A nanobody against ribonuclease VapC

An aspartate on a helix of the bacterial ribonuclease VapC meets an arginine, a lysine and a tyrosine of the starting nanobody all at once. More acidic residues surround it, with a patch of leucine and isoleucine nearby.

Target: MSIPSRCVVDASVGIKLIVCEDLSDQATELLSDPHVALDVPDLFFVECANVLWKKVRRGEYLADDAVGDLADLRDIEPSIVSTADLVERAFLIANAEDISAYDACYVALADSLAVPLVTADDRLAAKLAGTGHRVLTLGEM

Starting nanobody: EVQLVESGGGLVQAGESLRLSCAASGSTFNIKRMGWYRQPPGKQREGVAAIRADDVTAYAESVKGRFAISKANAKNTVYLQMNSLRPEDTAVYYCKVKVGYYHYWGQGTQVTVSS

Predicted complex (target, then binder):
């Protein structure tokens, strides 16, 4: 029930900050809290950029707004870990838990740091329940 | 924490002009961007124009050359000058302001352009 002092966040949490969706207040509280140490794989930024790019292509978002939002994600200054350092462990997790390699990179990072993964993806959290991977959902925080 | 009040909408004929205003109040110390989105009848909300704190502007292709965005920093107010209005510009226009990491939206103001 309490906010962890250190966690990994995935792109589903980053997108809540960017796009003002359900749970955006919770995402903002977590991502702006100076007492919470944040870690992400470098993949995090690419995933957020791709979501924004799709919105821009549809006319739903201005490209200049998207660039500014990506700069804001960088200004949070999470600790960034190369996916090259995660990918072998991520593959084993993806295969064992039947999740994408993309999601597994976040899980691998959280495991390696012995901290929870915070996600806004309830399906991912449900798949990982009872597996020994520490996962918290944004909606339950 | 931030309140936005839009004004300036209304009914006009094609070819005429309108000027929209959006005043931000509250915790406005770190405004990063101000802008306008619109939702035409029966369509998804779409981007119109934005202005950054450093005065760099951006526009949707459909409004370039006709609309001009500006701001008055002392009043925390963003303006949208809409010239050469067309019936397809009919929409609810929403002010959007980014303060720090937070996005704030106005209540919307109706613009109706009759042919």

That aspartate is the target's D65, and its acidic neighbours are D64, D69 and D72. Numbering runs sequentially along each chain, not by an antibody scheme, and all edits are in the nanobody. Every structure here is a model, and every outcome is computed from such models rather than measured. Each candidate is made from and compared with the current lead, initially the starting nanobody.

The first candidate, R52S, removes a CDR2 arginine that forms a salt bridge with the target's D64. Predicted affinity is essentially unchanged, and the lead stays. Serine makes no lasting contact, so this bridge seems dispensable.

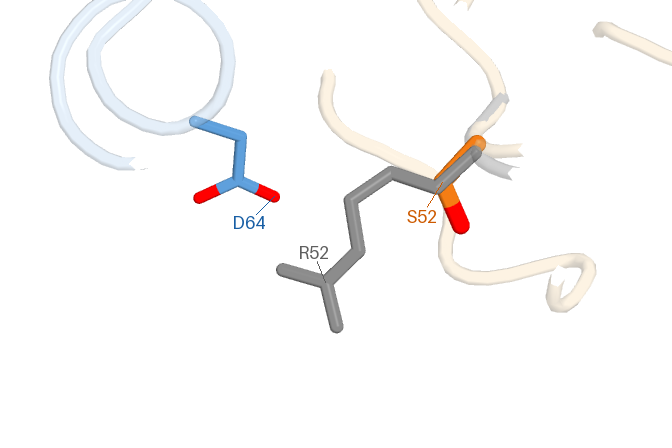
R52S beside the target's D64, with the old side chain gray, the new one orange and target residues blue. Throughout, dashed lines are the polar contacts of just the one model drawn; a bond that most other predictions lack is treated as absent in the text.

Y102D replaces a CDR3 tyrosine resting against the target's T28. Predicted affinity decreases. The complex cannot be modelled reliably; plausibly, an added acid is repelled by this acidic surface.

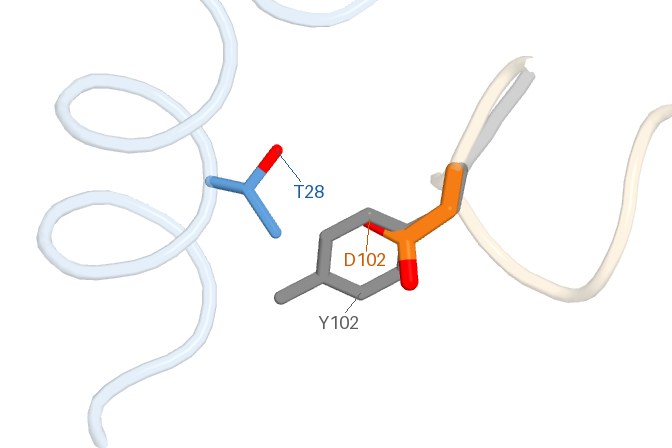
Y102D with the target's T28.

R33H changes the CDR1 arginine that pairs with the target's D65 and D69, lies against G68 and hydrogen-bonds to the D65 backbone. The result is a decrease in predicted affinity, with no dependable binding mode. Histidine, shorter and mostly neutral, probably cannot span those acids.

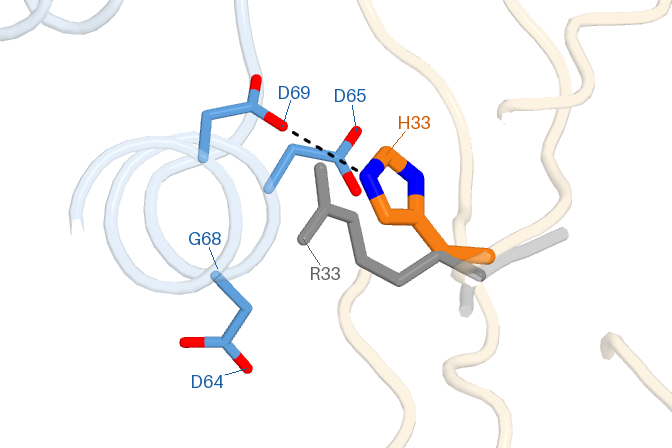
R33H among the target's D64, D65, G68 and D69.

R52W and Y101M together replace the arginine paired with the target's D64 and a CDR3 tyrosine lying on its L17, D72 and I76. Predicted affinity decreases, and the binder's placement is uncertain. Losing the bridge was tolerated earlier, so tryptophan's bulk or the methionine may be responsible.

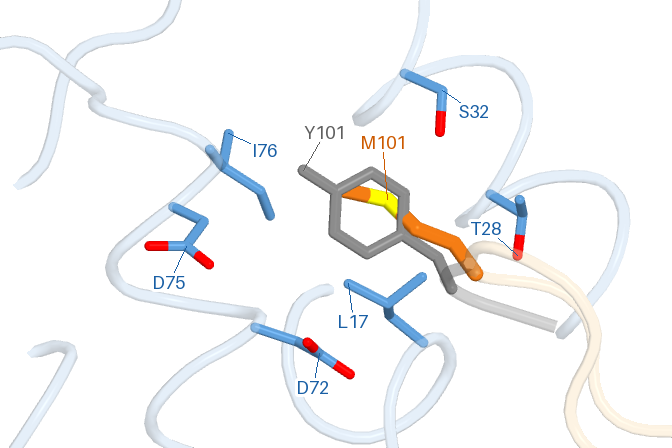
Y101M near the target's L17, D72 and I76.

The next candidate combines A58H, Y102K and H103I. On the target, the alanine touches D64, the tyrosine touches T28, and the histidine contacts I18 and C20 while hydrogen-bonding to the L17 and I18 backbone. Predicted affinity increases, making this the current lead. H58 stays against D64, K102 forms a salt bridge with D25, and I103 keeps the I18 and C20 contacts. The binder's R33 also reaches D72. Better charge matching may help, though no edit is tested alone.

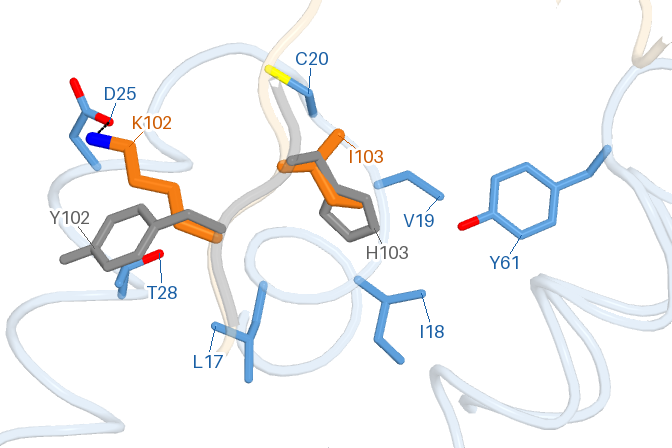
H103I and Y102K with the target's I18, C20, D25 and T28.

Y59D and Y101R replace a CDR2 tyrosine that grazes the target's L62 and the tyrosine on its L17, D72 and I76. Predicted affinity decreases sharply. D59 remains peripheral, R101 only brushes D72, D75 and I76, and the binder's K102 loses its salt bridge. Arginine likely suits the nonpolar patch poorly despite the acids beside it.

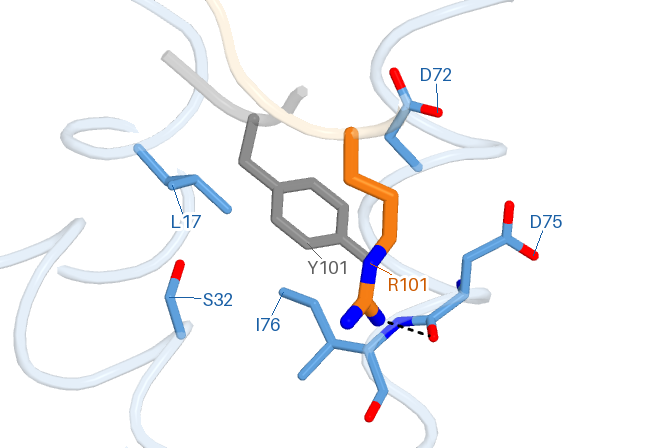
Y101R near the target's L17, D72, D75 and I76.

Y59R and Y101R change the same tyrosines, by the target's L62 and its L17 patch. There is again a large decrease in predicted affinity, now without a reliable model of the complex. Either charge at 59 gives a similar result, which points to the shared R101, although losing Y59 could also matter.

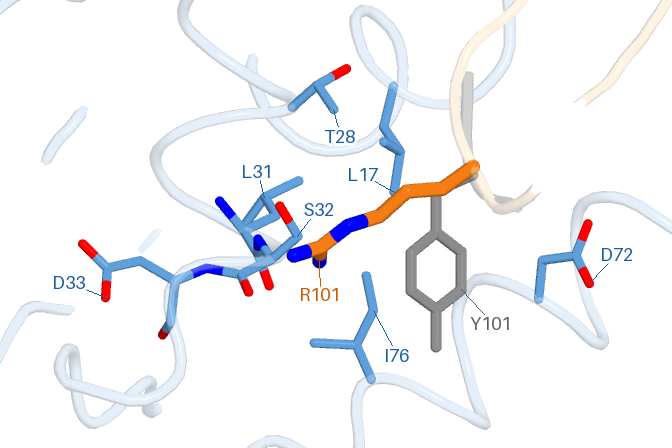
Y101R, overlaid on the earlier design's pose, near the target's L17, D72 and I76.

A50V, K96Y and I103F come together. The CDR2 alanine skims the target's L62 and D65, the CDR3 lysine bonds to its Y61 and D65, and the isoleucine sits on its I18 and C20. Predicted affinity decreases. V50 meets L62, Y96 offers D65 an uncharged hydrogen bond, and F103 makes only glancing contacts. The binder's R33 and K102 lose their bridges to D72 and D25, so the added bulk may shift the fit.

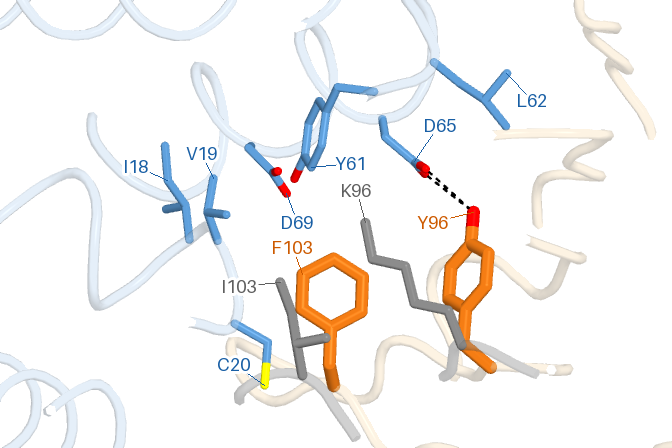
I103F and K96Y with the target's I18, C20, Y61 and D65.

K96H alone replaces the lysine that hydrogen-bonds to the target's Y61 and pairs with its D65. Predicted affinity holds about level, and the lead is kept. Histidine hardly reaches D65, perhaps tolerable because the binder's R33 still engages that acid.

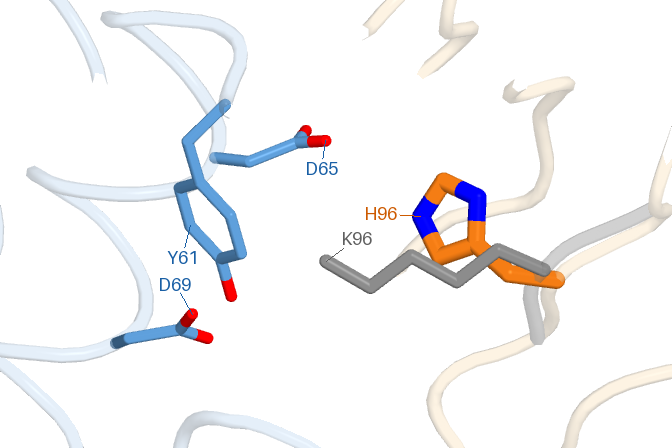
K96H with the target's Y61, D65 and D69.

Y101D puts an acid in place of the ring on the target's L17, D72 and I76. Predicted affinity decreases steeply, and no trustworthy pose emerges. Aspartate probably leaves the nonpolar patch uncovered while repelling D72.

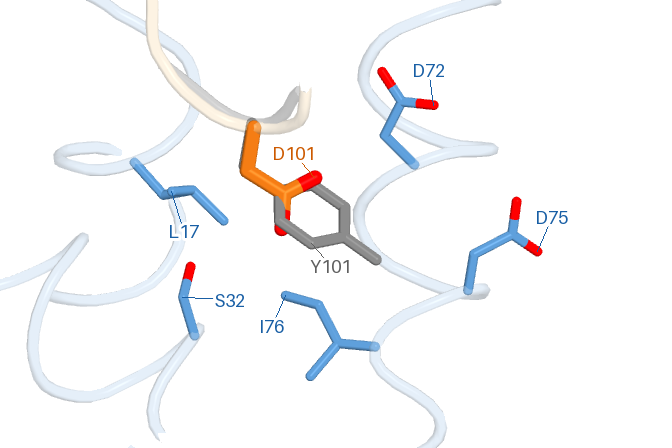
Y101D near the target's L17, D72 and I76.

A50N and G100R enlarge the alanine skimming the target's L62 and D65 and a CDR3 glycine just touching its D72. With this pair predicted affinity increases, and both edits enter the current lead. N50 fits against L62 and hydrogen-bonds to D64 and D65, while R100 still only grazes D72. The contacts point to the asparagine, but the arginine's charge may contribute.

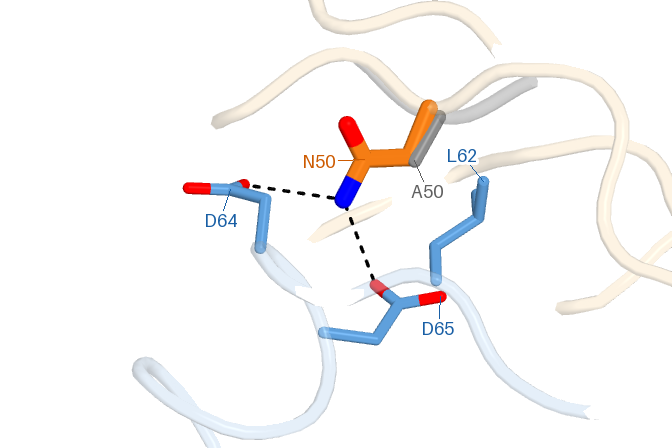
A50N with the target's L62, D64 and D65.

R33K and R52L replace the arginine bridging the target's D65, D69 and D72 and the one paired with its D64. A large decrease in predicted affinity follows, with no settled pose. Lysine keeps the charge but lacks arginine's broad hydrogen-bonding head, a likely cause, though the leucine may share the blame.

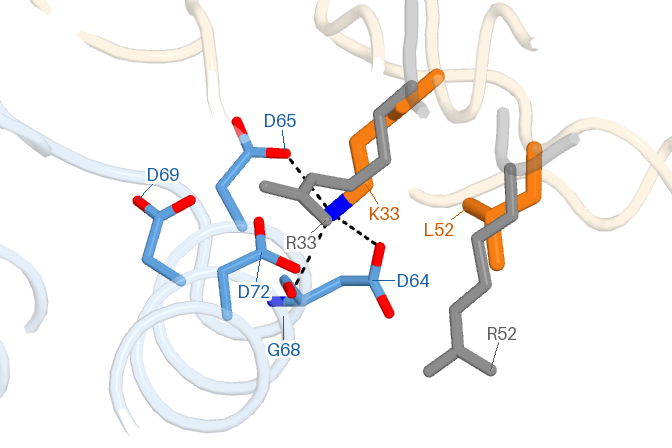
R33K and R52L with the target's D64, D65, D69 and D72.

Y101L changes the tyrosine that now lies on the target's L17, S32 and I76. Predicted affinity increases, and this candidate becomes the current lead. Leucine covers those residues and D72, although the binder's K32 loses its bridge to D72. A compact, branched hydrocarbon appears to fit the patch better than a ring.

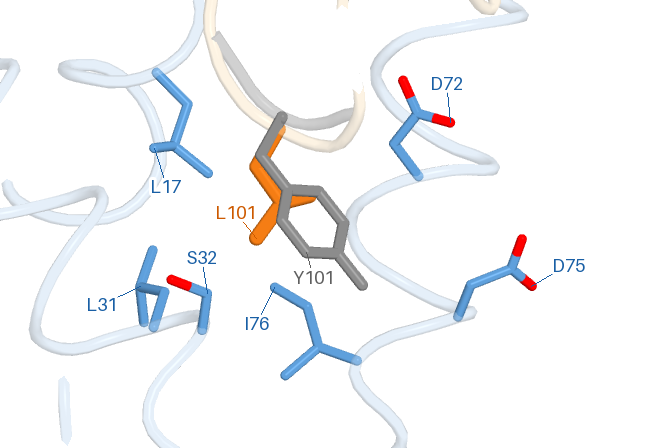
Y101L with the target's L17, S32, D72 and I76.

L101P and I103F replace that leucine and the isoleucine on the target's I18. Predicted affinity decreases greatly. F103 spreads along target residues L17 to C20, but P101 retains only L17, and the binder's R33 and K96 lose bridges to D72 and D65. Proline may be too short and may distort CDR3.

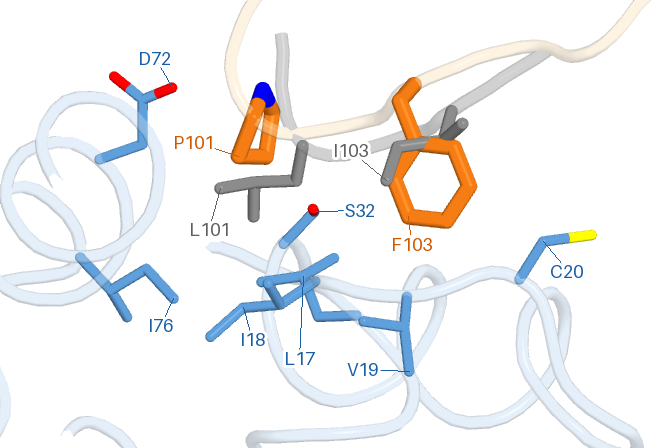
I103F and L101P with the target's L17, I18, C20 and I76.

K96E and L101D change the lysine on the target's Y61 and D65 and the leucine on its L17 patch. The decrease in predicted affinity is large, and the pose is unreliable. Both new acids would face target acids, and aspartate at 101 was already costly alone.

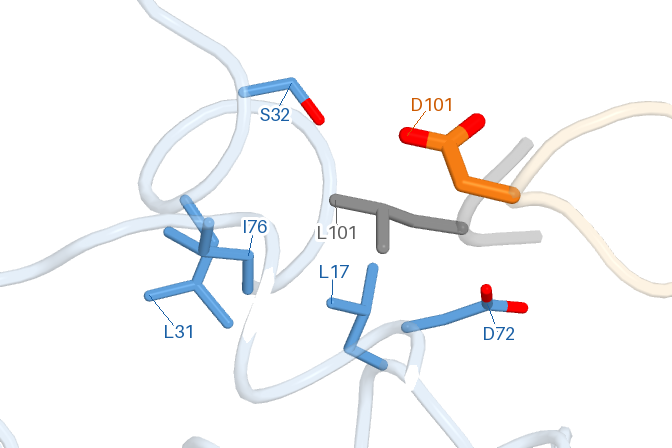
L101D near the target's L17, D72 and I76.

N50A, L101Y and I103H restore starting residues where asparagine bonds to the target's D64 and D65, leucine covers its L17 and I76, and isoleucine meets its I18. Predicted affinity decreases markedly. H103 hydrogen-bonds to D69 and the I18 backbone, but A50 cannot replace the asparagine's bonds and Y101 misses I76 and S32. This supports the lead's residues as a group.

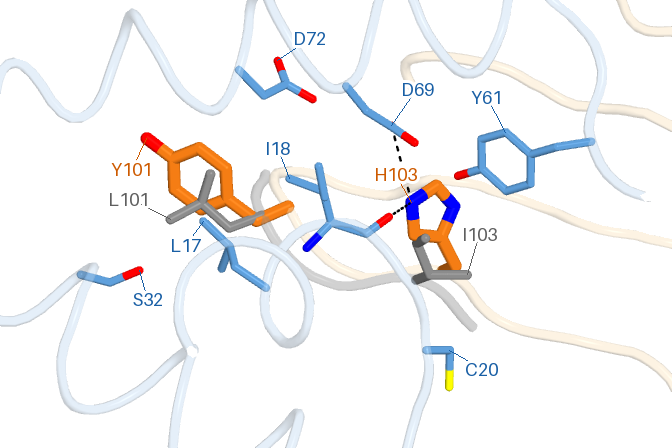
L101Y and I103H with the target's L17, I18, D69 and D72.

The best design overall is the Y101L candidate, carrying A50N, A58H, G100R, Y101L, Y102K and H103I. Its predicted affinity is far above the start's, and its interface is modelled with confidence.

Final nanobody: EVQLVESGGGLVQAGESLRLSCAASGSTFNIKRMGWYRQPPGKQREGVANIRADDVTHYAESVKGRFAISKANAKNTVYLQMNSLRPEDTAVYYCKVKVRLKIYWGQGTQVTVSS

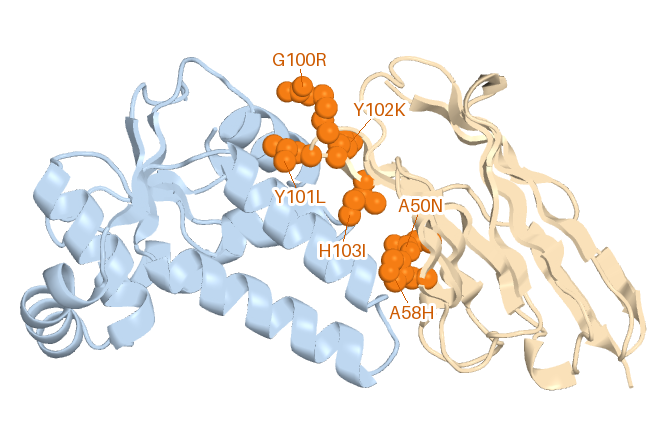
The final complex, with the target pale blue, the binder pale orange and side chains that differ from the start as orange spheres.

The predictions favor a binder that brings positive charge and hydrogen-bond donors to the target's acids: arginine at 33 for D65, D69 and D72, asparagine at 50 for D64 and D65, and lysine at 102 for D25. The nonpolar patch prefers branched aliphatic residues, with leucine at 101 on L17 and I76 and isoleucine at 103 on I18. Of the adopted edits, only that leucine is tested alone. The binder's K98 pairs with D69 and D72, and its framework Y37 holds Y61, L62 and D65, but neither is varied. The salt bridges from 52 and 96 each appear expendable. The predictions argue against acids at 101 or 102, histidine at 33 and, from combined edits only, lysine at 33, arginine or proline at 101 and phenylalanine at 103.